Interviewer: The target is glutamine amidotransferase, with this sequence: MSALPFLIIETGQPVPAVKRYGRFPHWIRVAAGLAEHETVAIDVANGDRLPDHDGFAGTIVSGSAAFVTDRADWSERSAEWLRDAAHEGMPLLGICYGHQLLAHALGGEVDYNPAGRESGTIALELHPPAEQDPLFAGLPAHFPAHATHLQTVVRAPEGAIVLAHSRQDRCHAFRWGRATWGVQFHPEFATHHMRGYVQARAECIARHGLCARKLAQEVTAAPVARKLLRRFVHHARGLQTVNADPAAHTQKQR

The starting minibinder is: MTEEEIIRISDLFEYLEDEIVDLKEEYGNDELYAALQAALEELMSRFDRLVEEQEEEEEEEER

Here is the predicted structure of the unmutated complex.
Amino acid sequence: MSALPFLIIETGQPVPAVKRYGRFPHWIRVAAGLAEHETVAIDVANGDRLPDHDGFAGTIVSGSAAFVTDRADWSERSAEWLRDAAHEGMPLLGICYGHQLLAHALGGEVDYNPAGRESGTIALELHPPAEQDPLFAGLPAHFPAHATHLQTVVRAPEGAIVLAHSRQDRCHAFRWGRATWGVQFHPEFATHHMRGYVQARAECIARHGLCARKLAQEVTAAPVARKLLRRFVHHARGLQTVNADPAAHTQKQR
Amino acid sequence: MTEEEIIRISDLFEYLEDEIVDLKEEYGNDELYAALQAALEELMSRFDRLVEEQEEEEEEEER
């Protein structure tokens, strides 16, 4: 029996300087250990339609240079789809834009970060609930992660458990329900992706009072953060195996 | 370099980055693996420059 594929919702493309290394679905697959045939990628920002929820082990939502607060039609339709999928118990992981979109979809609030732009390899600090979280359990109390964003989840959705923060962003990760996660950082970035983003955003970084050259020099590997993609895939597949067992369903009804 | 070559080389760097971390966790030799990570970062930096030079040359030829 073939495992169900993962849906990747592409919400934008990398900055031109690093797009030479592929698009977000490719980077997500590499970091998650997924072959191309184990995924279905759709580009909602470019007009692709959202499929029915059936037939996926889980869904990963990519980052974007777009803003959730602009409420573009494709973004709002995606938020509605994600809200319904989350309530149905589909495993979901939103990355950067996708983290914000999930928060928005579930009733949270997204806005410009009053602390300004966060760029580079930053220090994440886990909150105590992370010790019991299926994805974060057993990880160090703090670890580096790659970030590049102007907006933030200023208020997590009701019922969400906030799992991590950085100095500049108080909701760097959350879980809603049993299987919905958002992460503001980019677990799919390697060091060359992050360094390229810092360099491409140098003007914006300077306008926010930061030094792009220093941030680029400080980019380091973020292996703990990268593990989250493989952990999500493994967890989602475990849930799929239980849900796909017809004998298990029959036993419960009897 | 073709787009395929660039992507495949980028993937190789990601694999090496992850593998160096796994080896450090397994064997513990912090000084060795810090040196290996630094060498990988230098290699990636040189690769990035080659790609940028190719893109600049292609843009000039299109004028």

Every structure and binding outcome here is computed by a model rather than measured.

Gain, loss or no change from swapping the binder's Asp48 to Glu?

Designer: A large predicted gain. Asp48, on the binder's second helix, hydrogen-bonds to the target's Tyr21. Glu instead rests against target His192 and forms a salt bridge with Arg195. The charge is the same, so the extra methylene probably supplies the reach needed to meet that arginine. This mutant becomes the parent sequence.

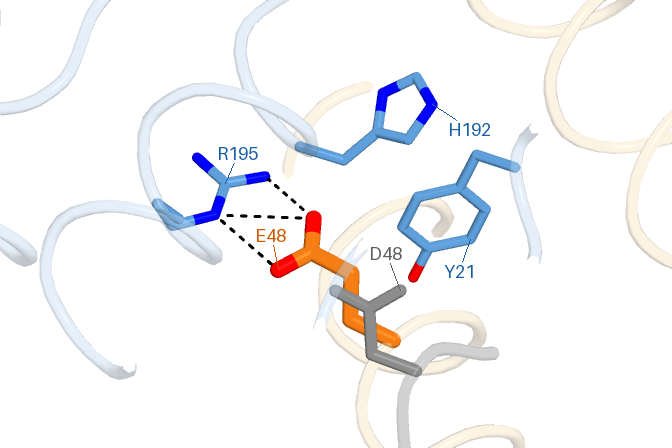
Binder Asp48 to Glu, with the old side chain in gray, the new one in orange, and target Tyr21, His192 and Arg195 in blue. Dashes in these pictures mark polar contacts in a single prediction; the discussion ignores those that don't recur across predictions.

Interviewer: Is the mutant with Ile6 to Phe and Glu58 to Tyr a stronger binder?

Designer: No, it's predicted to be much weaker. In the parent sequence, Ile6 on the first helix lies against target Arg20 and Tyr21, while Glu58 on the second pairs with Arg20. The mutant cannot be placed reliably on the target. Crowding by Phe or loss of the charge could be responsible, but the swaps come together, and both are dropped.

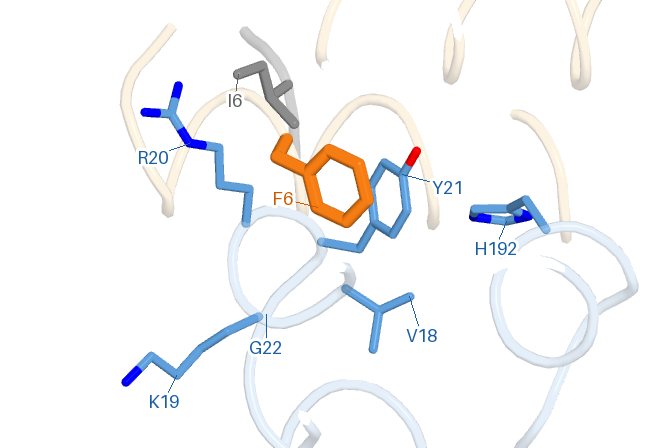
Binder Ile6 to Phe, with target residues including Arg20, Tyr21 and Gly22.

Interviewer: Give me a call on Phe47 to Ser: keep, cut, or indifferent?

Designer: Cut; predicted binding worsens sharply. Phe47, on the second helix, leans on target Tyr21, and with Ser no dependable binding arrangement emerges. A small polar side chain probably cannot replace the ring's hydrophobic bulk.

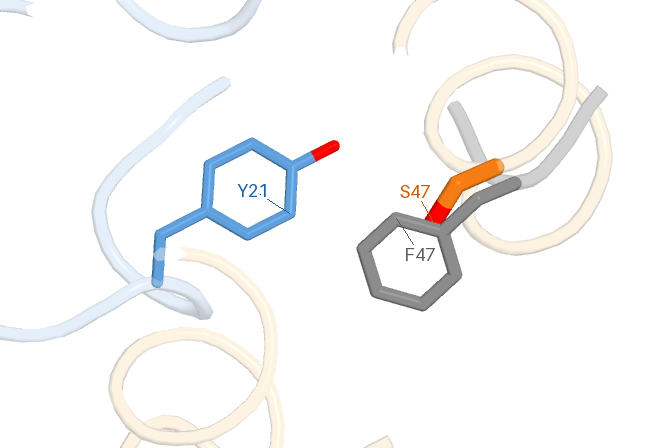
Binder Phe47 to Ser, with target Tyr21.

Interviewer: After Glu25 to Pro, does the binder attach better than before?

Designer: No, it's modelled as attaching about as before. The salt bridge from this first-helix position to target Lys227 disappears, and Pro makes no lasting contact, while binder Glu17 gains a hydrogen bond to target Thr191. The bridge may be dispensable, or the new bond may compensate. The parent sequence keeps Glu25.

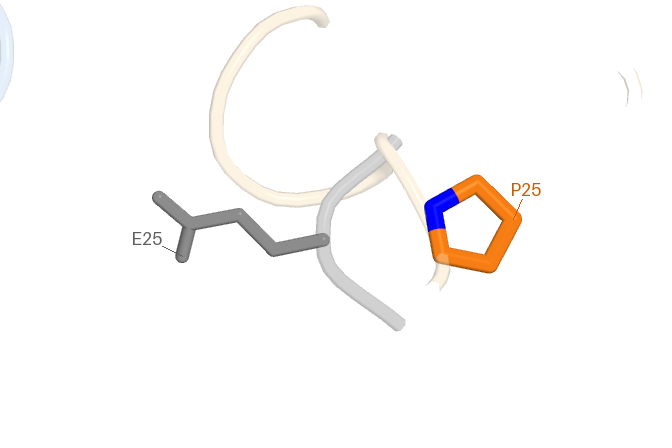
Binder Glu25 to Pro, with no target residue near enough to be drawn.

Interviewer: Would you expect Glu17 to Arg with Glu58 to Trp to destabilise the complex?

Designer: Yes, I'd expect it to be greatly destabilised. Binder Glu17 ordinarily touches target Ala221, and Glu58 pairs with target Arg20, but this mutant has no trustworthy placement. Removing acids and adding a base may suit this arginine-rich surface poorly, though neither swap can be blamed individually. Neither is kept.

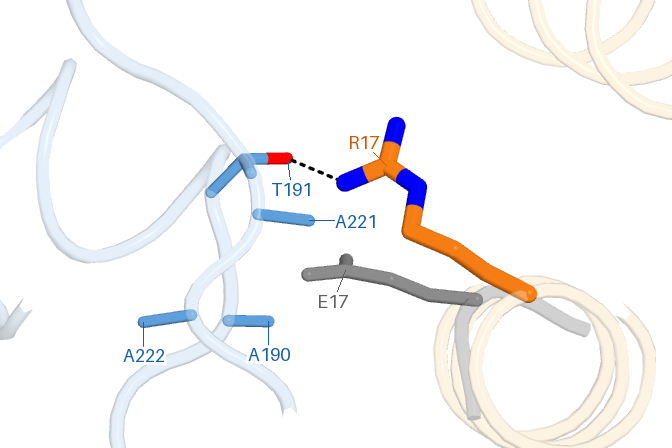
Binder Glu17 to Arg, with target Ala190, Thr191, Ala221 and Ala222.

Interviewer: Gain, loss or no change from Glu48 to Asp together with Glu55 to Gly?

Designer: A large predicted loss. Binder position 48 gives up target His192 and Arg195 and returns to its hydrogen bond with Tyr21. Further along that helix, Gly55 only grazes target Arg20, where Glu made a salt bridge. Either loss could matter, and a new contact between binder Glu14 and target His192 doesn't rescue the mutant. The parent sequence stands.

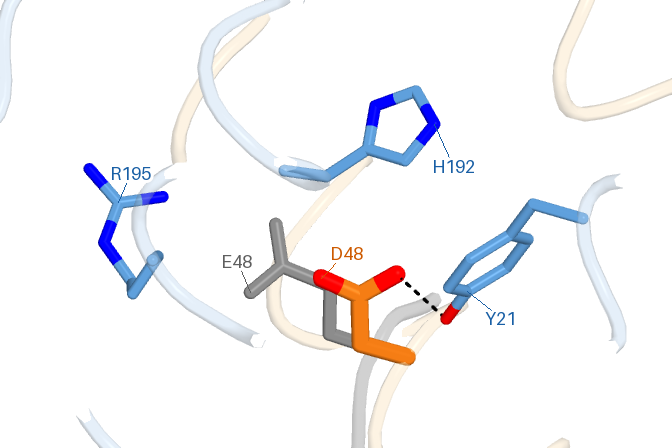
Binder Glu48 to Asp, with target Tyr21, His192 and Arg195.

Interviewer: Is the Asp11 to Leu mutant a stronger binder?

Designer: No, it's computed to be far weaker. Asp11, on the first helix, sits against target His26 and hydrogen-bonds to it. Leu cannot make that bond and contacts target Val30 instead. Binder Val51 gains contact with target Tyr21, but binder Ile7 and Met44 lose theirs with Tyr21 and His192, respectively. I infer that His26 favors a polar partner, and Leu is discarded.

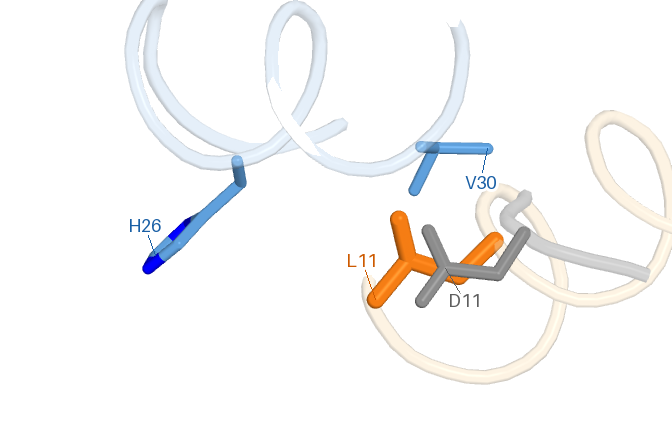
Binder Asp11 to Leu, with target His26 and Val30.

Interviewer: Your call on Ser10 to Pro: keep, cut, or indifferent?

Designer: Cut; modelled binding falls steeply. Binder Ser10 nestles against target Tyr21 and hydrogen-bonds to His192, whereas the mutant's position on the target is uncertain. Proline lacks both the hydroxyl and a backbone amide hydrogen, so it may distort the first helix just where it meets the target.

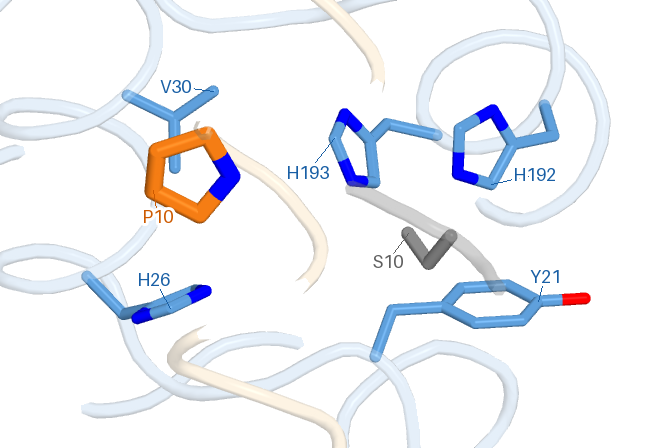
Binder Ser10 to Pro, with target residues including Tyr21, His26 and His192.

Interviewer: Can you say whether the binder attaches better after Asp11 to Ser?

Designer: Yes, it's predicted to attach better. Ser keeps the hydrogen bond to target His26 without pressing against it as Asp does. Binder Glu14 now lies against target His192 and hydrogen-bonds to it, while leaving His193. Binder Ser10 loses its own bond to His192, and Glu17 loses touch with target Ala221. Taken with Leu, this suggests that position 11 needs hydrogen bonding more than charge. Ser11 joins the parent sequence.

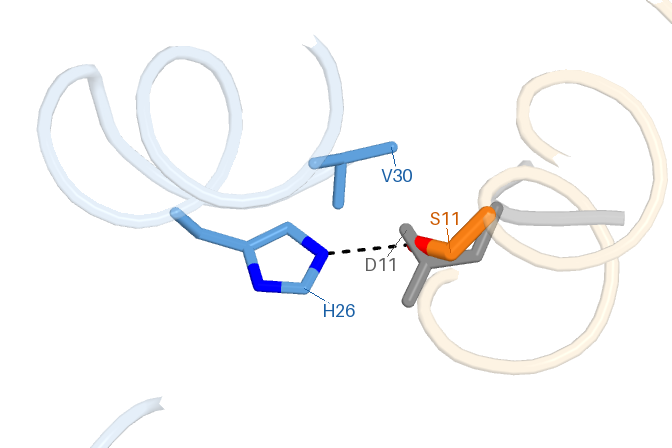
Binder Asp11 to Ser, with target His26 and Val30.

Interviewer: Would you expect Phe47 to Tyr to destabilise the complex?

Designer: Yes, the complex is predicted to be less stable. In the current parent sequence, Phe47 only brushes target Tyr21, and its replacement holds no consistent contact. So small a difference hardly explains the result. Perhaps the added hydroxyl is unwelcome in a hydrophobic setting. Phe stays.

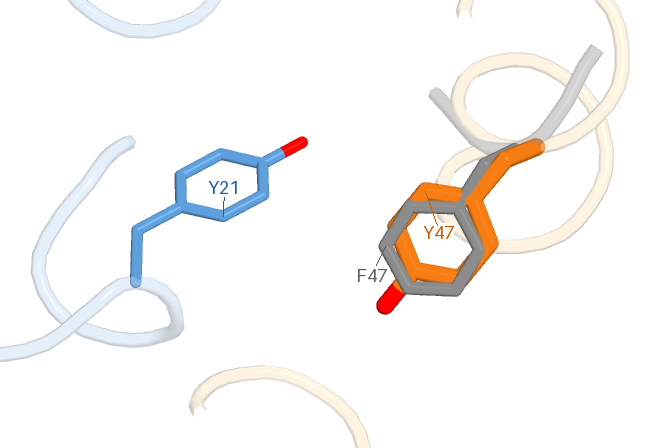
Binder Phe47 to Tyr, with target Tyr21.

Interviewer: Gain, loss or no change from Ile6 to Gln?

Designer: A large computed loss. Binder Ile6 offers a nonpolar surface to target Arg20 and Tyr21, and with Gln there is no convincing bound structure. An arginine's hydrocarbon stem and a tyrosine's ring both make good neighbours for a greasy side chain, so a polar amide probably fits poorly. Ile is retained.

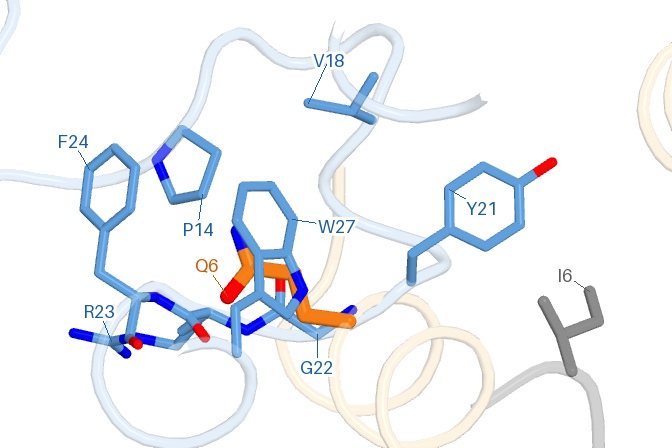
Binder Ile6 to Gln, with target residues including Val18, Tyr21 and Gly22.

Interviewer: Is the Phe47 to Lys mutant a stronger binder?

Designer: No, it's predicted to be much weaker. Binder Phe47 has only a glancing contact with target Tyr21, yet Lys leaves the whole binder without a reliable placement. With Ser, Tyr and Lys all faring worse, I suspect the nonpolar ring supports the binder's own helices, though the target contacts cannot establish that. The parent sequence is unchanged.

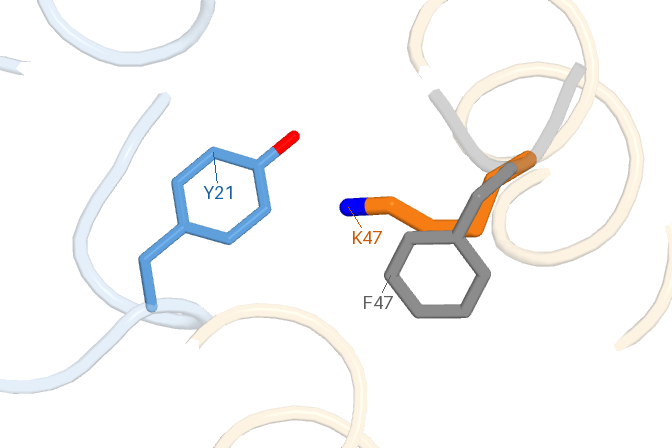
Binder Phe47 to Lys, with target Tyr21.

Interviewer: Give me a call on Glu48 to Asp by itself: keep, cut, or indifferent?

Designer: Cut; predicted binding is far worse. Asp again hydrogen-bonds to target Tyr21 and forfeits His192 and the Arg195 salt bridge, although binder Ser10 picks up contact with His192. Shortening this acid is therefore costly even without a swap at position 55, which supports the idea that reach matters.

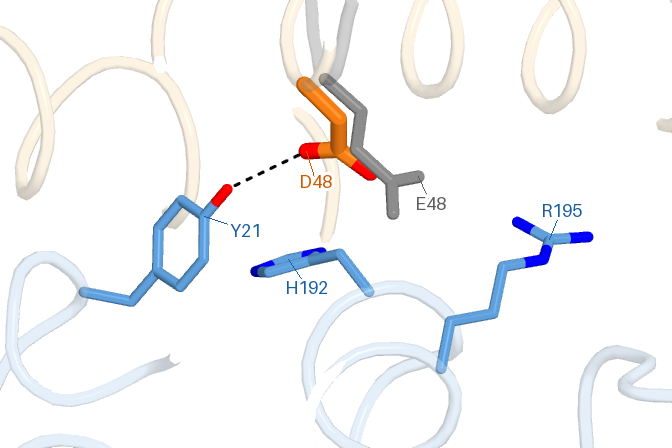
Binder Glu48 to Asp, with target Tyr21, His192 and Arg195.

Interviewer: After Met44 to Asn, does the binder attach better?

Designer: No, it's expected to attach less well. At this second-helix position, both side chains merely skim target Thr191 and His192, so the contacts don't explain the loss. Asn generally favors helices less than Met does, which might contribute. Met44 remains.

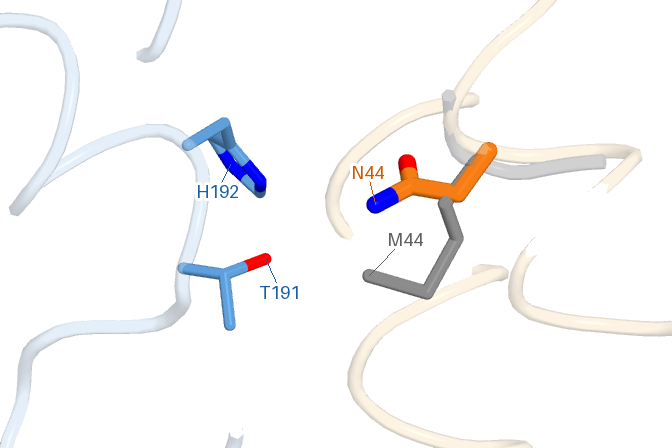
Binder Met44 to Asn, with target Thr191 and His192.

Interviewer: Would you expect Asp18 to Glu to destabilise the complex?

Designer: Yes, severely, according to the prediction. Asp18, on the first helix, lies against target Arg226 and forms a salt bridge with it. Glu preserves those interactions and adds a bridge to target Arg230, while binder Phe47 settles against target Tyr21. These contacts don't account for the loss, and they show that an extra salt bridge is no guarantee of improvement. Asp18 stays.

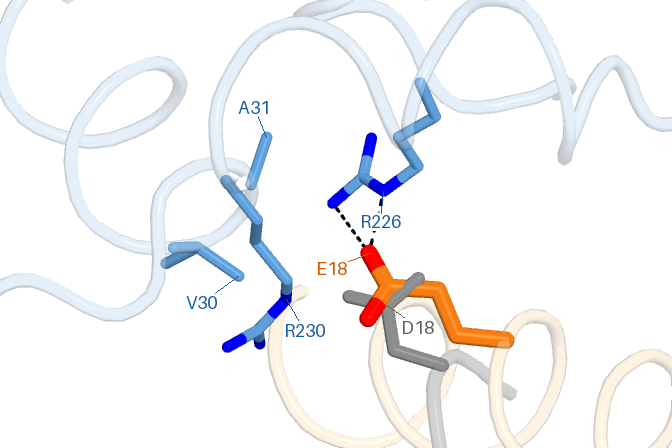
Binder Asp18 to Glu, with target Val30, Ala31, Arg226 and Arg230.

Interviewer: Gain, loss or no change from Glu48 to Asn plus Val51 to Met?

Designer: A large modelled loss. Binder Asn48 trades target His192 and Arg195 for a hydrogen bond to Tyr21. A helical turn away, Met51 makes fuller contact with target Arg20 and Tyr21 than Val does. Binder Glu14 also loses its hydrogen bond to target His192 and gains contact with His193. Asn behaves much like Asp, making it a plausible culprit, but Met isn't tested alone. Both swaps are dropped.

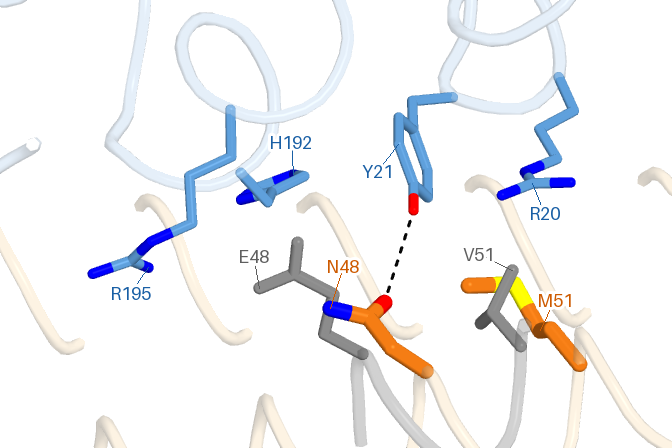
Binder Glu48 to Asn and Val51 to Met, with target Arg20, Tyr21, His192 and Arg195.

Interviewer: Is the mutant with Ser45 to Arg and Glu55 to Thr a stronger binder?

Designer: Yes, it's predicted to be stronger. Both swaps are on the second helix. Ser45 has no persistent target contact, and Arg there just reaches target Arg195, against which binder Glu48 now also rests. Thr55 hydrogen-bonds to target Arg20 in place of Glu's salt bridge. A closer fit around Arg195 or the shorter partner for Arg20 could be helping, so neither swap gets sole credit. Both enter the parent sequence.

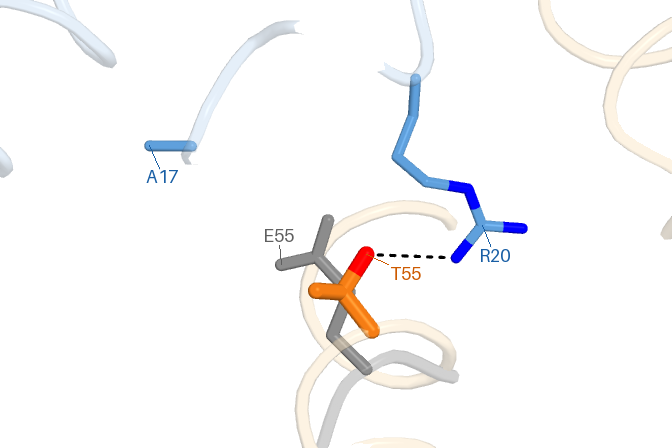
Binder Glu55 to Thr, with target Ala17 and Arg20.

Interviewer: Your call on Ile6 to Val: keep, cut, or indifferent?

Designer: Indifferent; predicted binding is about flat. Val sits against target Arg20 and Tyr21 just as Ile does. Both are branched and nonpolar, and that character seems to matter more than Ile's extra carbon. The parent sequence keeps Ile6.

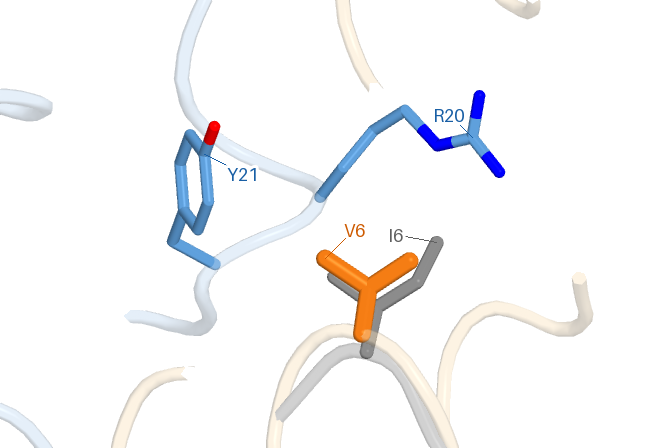
Binder Ile6 to Val, with target Arg20 and Tyr21.

Interviewer: Which design comes out best overall?

Designer: The one carrying Asp11 to Ser, Ser45 to Arg, Asp48 to Glu and Glu55 to Thr. It is predicted to bind far better than the starting design, and its interface is modelled with confidence.

Its sequence is: MTEEEIIRISSLFEYLEDEIVDLKEEYGNDELYAALQAALEELMRRFERLVEEQTEEEEEEER

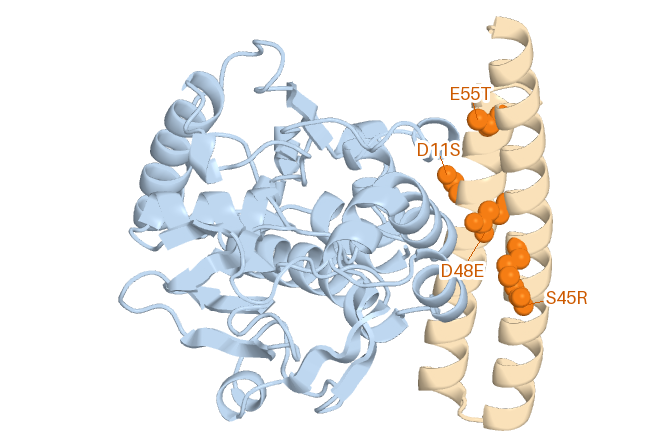
The whole final complex, with the target in pale blue, the binder in pale orange, and side chains that differ from the start as orange spheres.

Interviewer: What does this target want from a binder?

Designer: The predictions favor a nonpolar patch against target Tyr21, with well-placed polar and acidic groups facing the target's histidines and arginines. The clearest preference is Glu at binder position 48, long enough to reach target His192 and Arg195. Position 11 does best with a small hydrogen-bonding partner for target His26, and position 6 with Ile or Val against target Arg20 and Tyr21.

Binder Glu14 and Asp18 engage target Arg226, and at position 18 the shorter acid is preferred, so side-chain length has to be judged site by site. Binder Thr55 and Glu58 meet target Arg20, though Thr55 is supported only in combination with Arg45. Binder Phe47 and Met44 are worth retaining despite little direct contact, whereas Glu25 appears more tolerant.

The predictions argue against Gln at binder position 6, Pro at 10, Leu at 11, Asn at 44, more polar replacements at 47, lengthening the acid at 18, and shortening the one at 48.